Target, the endoribonuclease YoeB from Bacillota: MRDLYWQSDAWLEYVDLQKDKILCKKINNLIKDILRNGYQAGYGKVELLKGNMSGYASVRIDKRHRLIFTADVGRITVIQCGGHYGDH

Starting binder, a nanobody (numbered sequentially along its chain): QVQLQESGGGSVQAGGSLRLSCVASGSSISTYVMDWYRQAPGKQRELVAGILPNGFTAYGDFVKGRFTISRDNAKNTVYLQMDSLKPEDTAVYYCAAIDTRSSGRLDIYWGHGTQVTVSS

Co-folded model of the target and the binder:
């Protein structure tokens, strides 16, 4: 089982999302899936990022929100947990 | 409104342990997200640990299993057990209470900080 770590800004974004109970459930289920499956989480909806974000992955939580993380054998680190209007 | 008072900081040798406490007054902590942050001179404040009302815990990457956050709602207190301390853990440690019940921006209440110094 992988350990879960948070970048400071990602934690504050996650805490802010606790205000929305539906979104909170989606995020928590997605994190559980990522802890279990790494980059294979989300039924193949994880997108590996390129360029200066090489080594990170993105997965959509809903229309407006995404999770950015890294995964390795023993660890998941959440880099970003939020978003704004627009597609990403 | 909640007021926070940290204690338990001090000087220890590398490899030592400290237990920080954060006592809250003015409101129960049971509904707050409770965090510990640290700030070393010349560095940004960074998450050490957090605990949600439901008991979920979070840690910054540098913690690597050495620290443990816990809460005691009956005492209105949050703890940070710090083991295997390293000189790079030297910082002022801040307790924070985050109210997620209001709409809009997060309401964050900060303590005054407690100094932790780890000598080699």
């Amino acid at each position: 089982m992988r350990d879960l770590y948070w970048q400071s800004d990602a934690w504050l974004e996650y805490v802010d999302l606790q205000k929305d109970k539906i979104l909170c459930k989606k995020i928590n289920n997605l994190i559980k899936d990522i802890l279990r499956n790494g980059y294979q989480a989300g039924y193949g909806k994880v997108e590996l990022l390129k360029g200066n974000m090489s080594g990170y992955a993105s997965v959509r939580i809903d229309k407006r929100h995404r999770l950015i993380f890294t995964a390795d054998v023993g660890r998941i680190t959440v880099i970003q947990c939020g978003g704004h209007y627009g597609d990403h | 409104q909640v007021q926070l008072q940290e204690s338990g900081g001090g000087s220890v040798q590398a490899g030592g342990s400290l237990r920080l406490s954060c006592v809250a007054s003015g409101s129960s902590i049971s509904t707050y997200v409770m965090d510990w942050y640290r700030q070393a001179p010349g560095k940004q404040r960074e998450l050490v640990a957090g605990i949600l009302p439901n008991g979920f815990t979070a840690y910054g990457d540098f913690v690597k299993g050495r620290f443990t956050i816990s809460r005691d709602n009956a005492k209105n207190t949050v703890y940070l057990q710090m083991d295997s301390l390293k000189p790079e853990d030297t910082a002022v440690y801040y307790c924070a209470a985050i109210d997620t019940r209001s709409s809009g921006r997060l309401d964050i209440y900060w303590g005054h900080g407690t100094q932790v110094t780890v000598s080699s």

The site comprised a helical face of the target (S8, W11, L12, Y14, V15, D16, Q18, K19), strand residues L4, Y5, W6, R75 and T77, and loop residue Q7. All structures and binding effects were computed, not measured.

In the starting model, binder residues L47, L52 and A58 lay against target W11, to which binder D35 formed a hydrogen bond. Binder V33, I98 and L106 covered target V15. Backbone hydrogen bonds linked binder Y59 to target W6, and binder S102 and G104 to target K19. Every swap below was in the binder, and the starting design served as the first lead.

The variant with D35->G/I108->P was a weaker predicted hit than the starting design. Glycine at CDR1 position 35 removed the hydrogen bond to target W11, and proline in CDR3 lost a marginal contact with target L12. The missing hydrogen bond was the likelier cause, although the swaps were not separated.

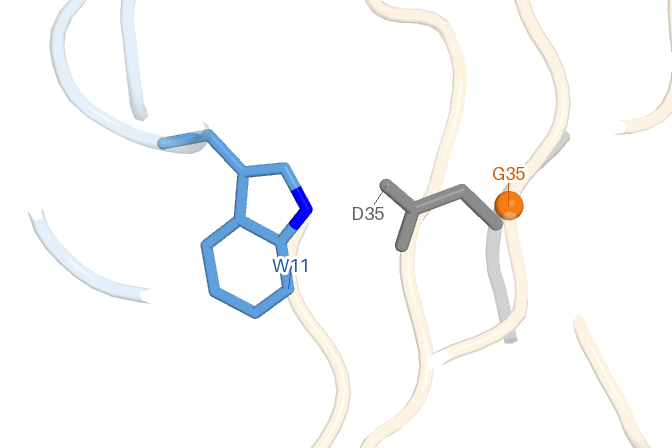
D35->G beside target W11, with the old side chain in gray, the new residue in orange and the target in blue. These views use one predicted model apiece and draw its polar contacts as dashes; the text follows the consensus of the predictions, so the two can differ.

Under G50->D/Y59->L, predicted binding was far worse, and the model found no reliable placement. Both positions lie in CDR2, where G50 had grazed target W11 and Y59 had paired with the backbone of target W6. Leucine can still form backbone bonds, so a carboxylate crowded against the tryptophan was the more plausible problem.

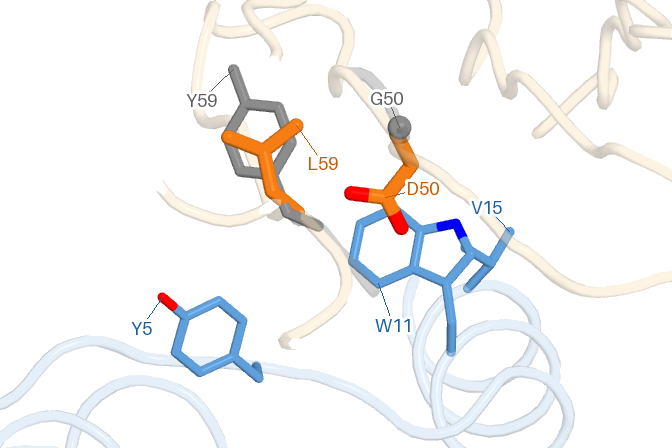
Y59->L/G50->D laid onto the earlier pose, with target Y5, W11 and V15.

With N54->S/T100->L, modelled binding improved, and this variant became the current lead. Position 54 made no lasting target contact as either residue. In CDR3, T100 had only brushed target V15 and K19, whereas leucine packed against V15 and Q18. Binder F56 also gained contact with target Y14. The longer nonpolar side chain probably covered the helix better, though it was not tested alone.

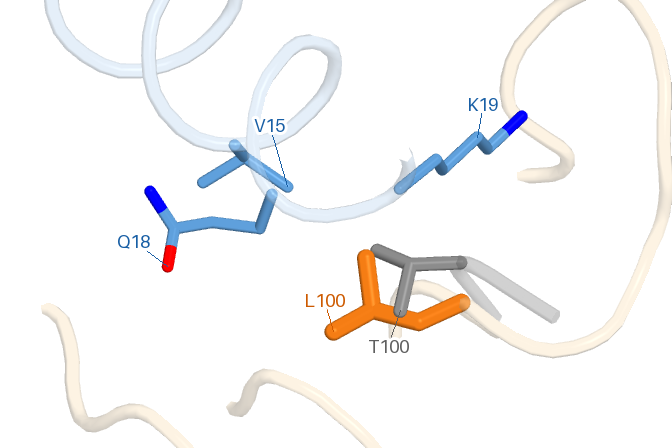
T100->L with target V15, Q18 and K19.

The I51->V/A58->S variant was a far weaker predicted hit than the current lead and had no dependable pose. In CDR2, I51 had been peripheral to target W11, while the A58 methyl group had rested against both W6 and W11. A hydroxyl may be poorly suited to that aromatic surface.

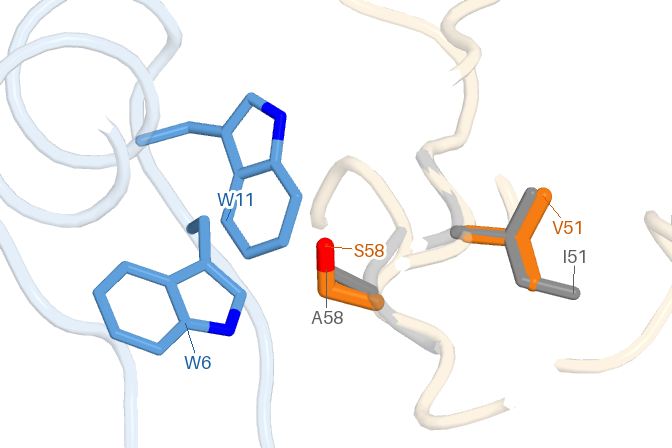
A58->S/I51->V laid onto the earlier pose, with target W6 and W11.

Under G50->N/A58->Y/Y59->W/L100->D, computed binding was far worse, with no credible complex. The swaps enlarged three CDR2 residues near target Y5, W6 and W11, and put a charge where leucine had met target V15 and Q18. Either crowding or lost nonpolar contact could have been responsible.

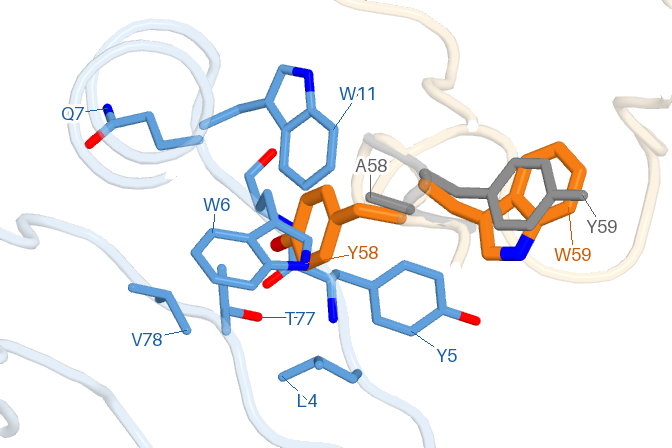
A58->Y/Y59->W laid onto the earlier pose, with target residues including Y5, W6 and W11.

For V33->I/D35->I/F56->Y/L106->Y, predicted binding worsened sharply, and the nanobody docked differently. Position 33 moved from target V15 to W11 and Y14, position 35 traded its W11 hydrogen bond for contact with V15, and Y56 met target S8 and W11. Position 106 left target V15 and D16 for C24, K25, N28 and N29. The new contacts evidently did not replace the original fit.

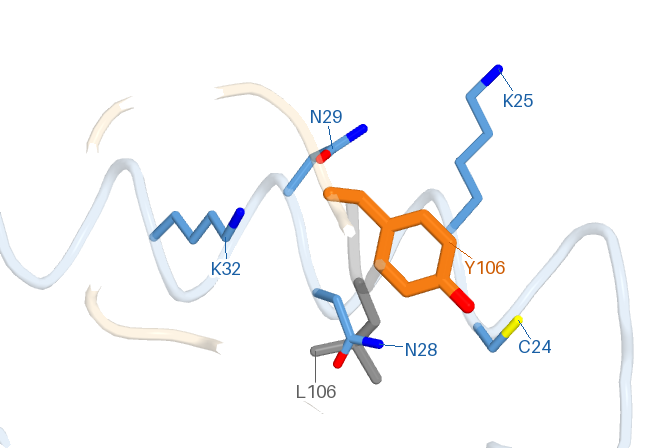
L106->Y with the old binder laid onto the new pose, beside target C24, K25, N28, N29 and K32.

The V33->N/L52->F/A58->V/I108->L variant was a much weaker predicted hit and could not be placed with confidence. Asparagine made a nonpolar contact with target V15 polar, while positions 52 and 58 added bulk against target W11. Either could have disturbed a close fit. I108 had contributed little contact.

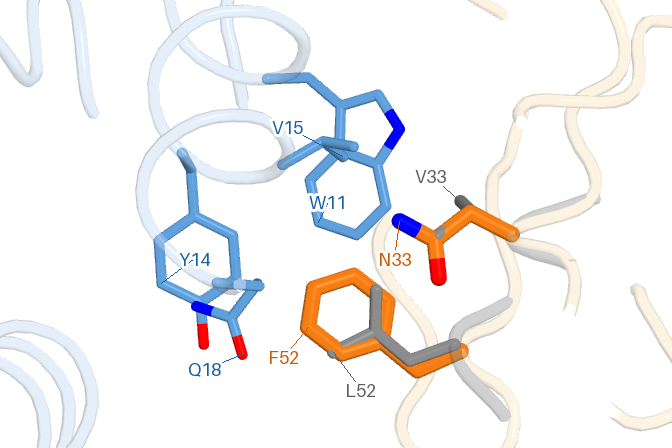
L52->F/V33->N laid onto the earlier pose, with target W11, Y14, V15 and Q18.

Under D35->M/F56->Y/Y59->M/L100->W, modelled binding was far worse. M35 lacked the hydrogen bond to target W11. F56 had spanned target W6, W11 and Y14, but tyrosine kept only Y14, and W100 reached target Q18 and K19 instead of V15. M59 preserved its predecessor's contacts, and binder G65 gained a backbone hydrogen bond to target Y5. That gain apparently could not offset the thinner coverage of W11 and V15.

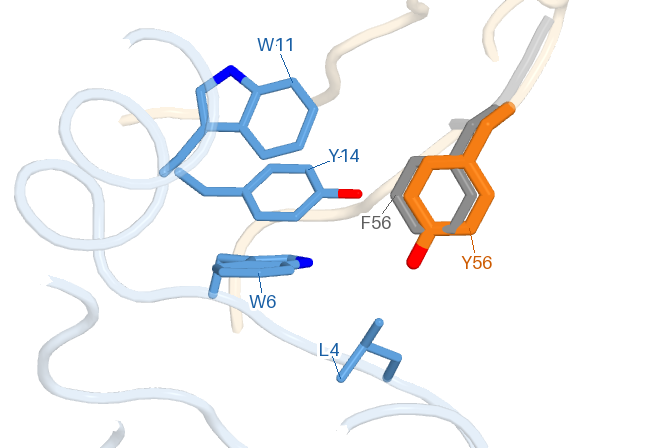
F56->Y with target L4, W6, W11 and Y14.

With L52->G/A58->S/S102->L/L106->V, computed binding fell steeply and no reliable pose emerged. The swaps stripped a side chain from target W11, added a hydroxyl near W6 and shortened the residue over V15 and D16. S102 had bonded to target K19 through the backbone, so reduced nonpolar packing seemed the simpler explanation.

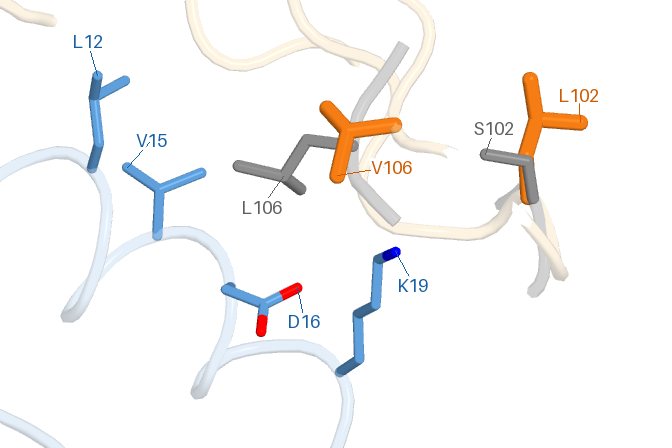
L106->V/S102->L laid onto the earlier pose, with target L12, V15, D16 and K19.

The variant with V33->W/A58->M/Y59->F/S103->Q was a far weaker predicted hit, again without a settled placement. Small residues that had fitted against target V15 (position 33) and W6 and W11 (position 58) became much larger, suggesting overcrowding. The other swaps removed a hydroxyl near target Y5 and altered a marginal contact with K19.

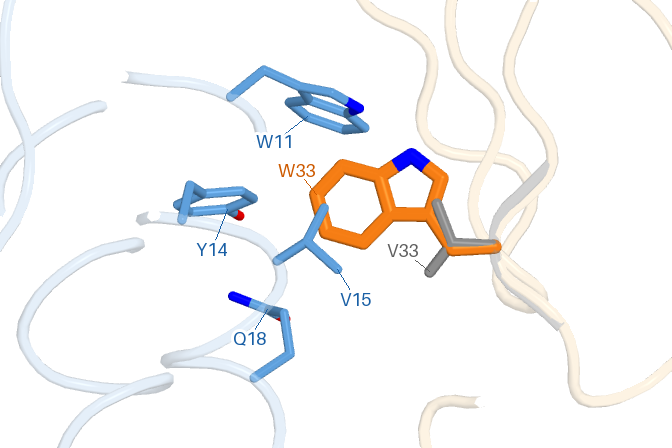
V33->W laid onto the earlier pose, with target W11, Y14, V15 and Q18.

Under F56->L/L106->V, predicted binding was much worse. L56 only grazed target Y14, where phenylalanine had contacted three aromatic residues. V106 retained target D16 but lost V15. Both replacements were hydrophobic, which suggested that reach and shape mattered as well as nonpolar character.

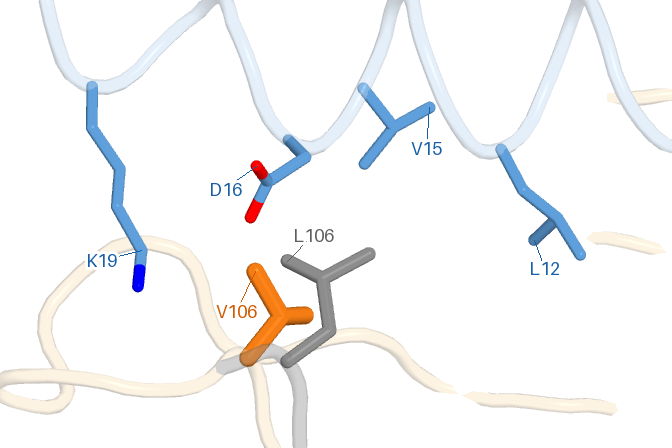
L106->V with target L12, V15, D16 and K19.

For L52->F/L100->P, modelled binding worsened greatly, leaving no trustworthy pose. Phenylalanine may have been too bulky for the space beside target W11. Proline removed the leucine that had covered target V15 and Q18 and may also have distorted CDR3.

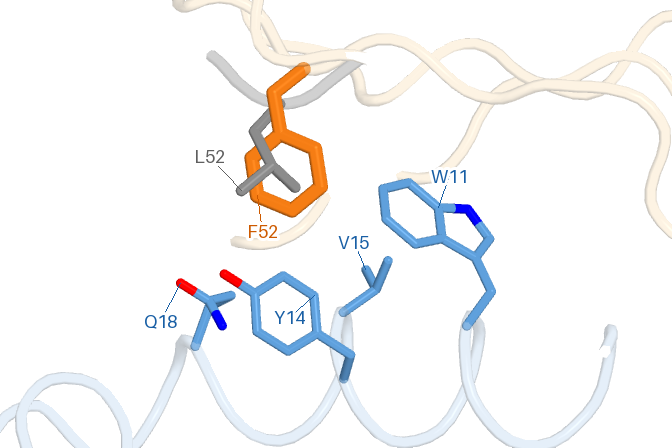
L52->F with target W11, Y14, V15 and Q18.

The I51->L/T57->K/Y59->F/S103->P variant was a stronger predicted hit and became the current lead, on top of N54->S/T100->L. F59 kept both the packing against target Y5 and the backbone bond to W6. L51 still grazed target W11, position 57 remained without steady contact, and P103 lost a faint contact with target K19. The contacts did not explain the gain. The earlier loss in a variant containing Y59->F probably arose from its other swaps.

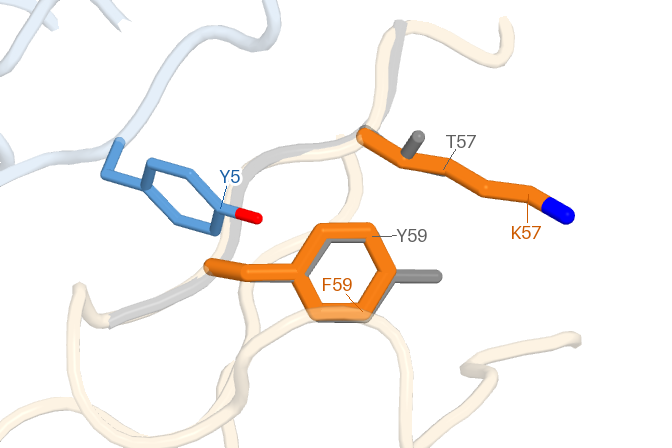
Y59->F/T57->K with target Y5.

Under G50->D/R105->K, computed binding was far worse, and no reliable complex formed in the model. The CDR3 swap conserved the charge at a position that had scarcely reached target K19. G50->D had now twice accompanied loss of the pose, pointing to a poor fit for aspartate beside target W11.

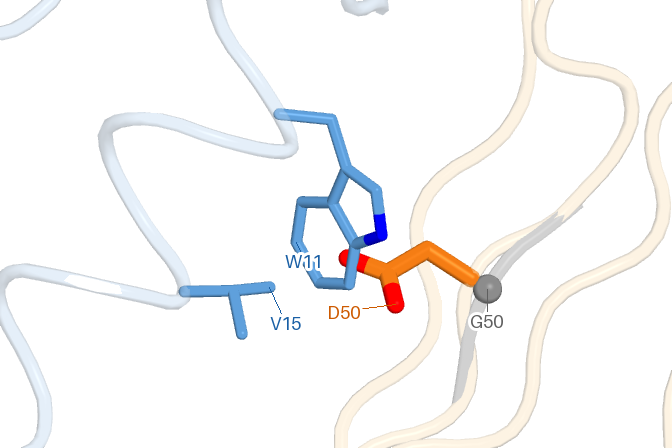
G50->D laid onto the earlier pose, with target W11 and V15.

With V33->P/G50->S/F56->L/L100->M, predicted binding dropped sharply and the placement was uncertain. The swaps altered two contacts with target V15, added a side chain beside W11 and removed the ring that had lain against W6, W11 and Y14. Their individual effects could not be resolved.

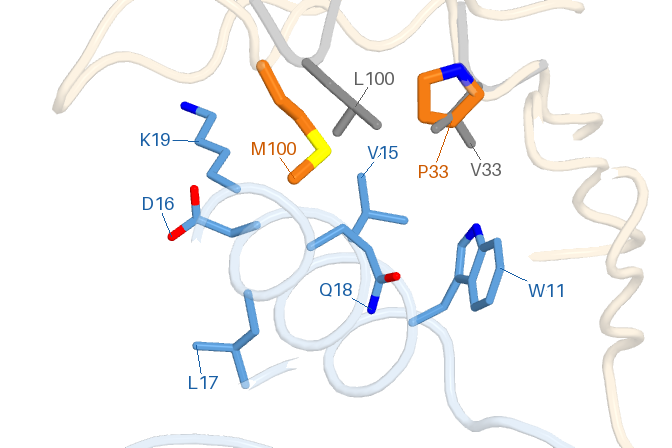
L100->M/V33->P laid onto the earlier pose, with target residues including V15, Q18 and K19.

The D35->E/G50->S/S102->G/G104->T variant was a far weaker predicted hit and lacked a convincing pose. Glutamate kept the charge but lengthened the side chain that had bonded to target W11, and serine added bulk nearby. Moving glycines within CDR3 may also have changed the backbone that engaged target K19.

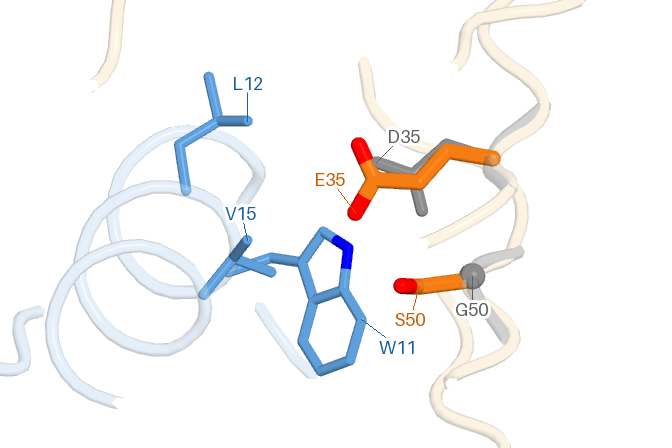
D35->E/G50->S laid onto the earlier pose, with target W11, L12 and V15.

Under L52->I/L106->I, modelled binding was far worse. I52 contacted target Y14 as well as W11, and binder R105 gained a backbone hydrogen bond to target K19. However, binder F56 lost target W6 and W11, and I106 lost V15, as valine had. Branching nearer the backbone apparently upset the packing even at unchanged size.

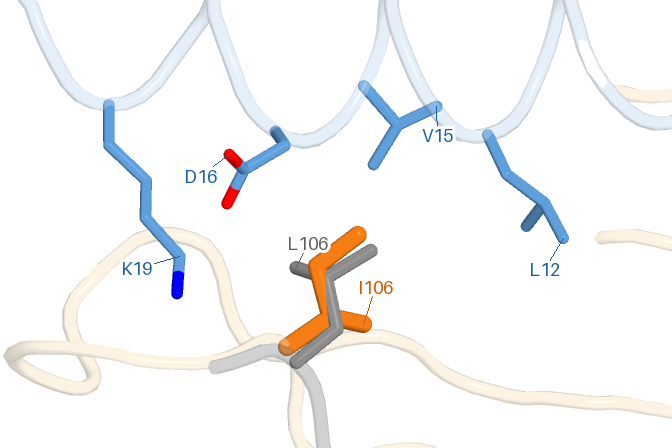
L106->I with target L12, V15, D16 and K19.

The best design carried I51->L/N54->S/T57->K/Y59->F/T100->L/S103->P. It was predicted to bind far better than the starting nanobody, with moderate confidence in the modelled interface.

Final binder: QVQLQESGGGSVQAGGSLRLSCVASGSSISTYVMDWYRQAPGKQRELVAGLLPSGFKAFGDFVKGRFTISRDNAKNTVYLQMDSLKPEDTAVYYCAAIDLRSPGRLDIYWGHGTQVTVSS

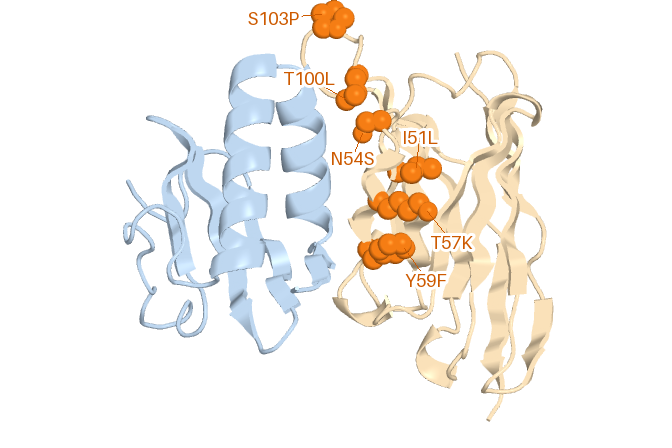
The final complex, with the target in pale blue, the binder in pale orange and side chains that differ from the start as orange spheres.

Overall, the predictions favored close coverage of two target patches, although swaps were always combined and single-position preferences remain inferences. At the aromatic patch of target W6, W11 and Y14, they favored binder L47 and L52, a phenylalanine ring at 56, a small alanine at 58, no side chain at 50, and a short hydrogen-bonding aspartate at 35. Around target V15, they favored aliphatic residues: binder V33, I98, L100 and L106.

Backbone hydrogen bonds held the edges, from binder position 59 to target W6 and from binder S102 and G104 to target K19. Position 59 needed no hydroxyl, and both predicted gains came with the central contacts intact. The predictions argued against added bulk or polarity at binder positions 33, 50 and 58, against replacing D35 or F56, and against even conservative swaps of the leucines at 52 and 106.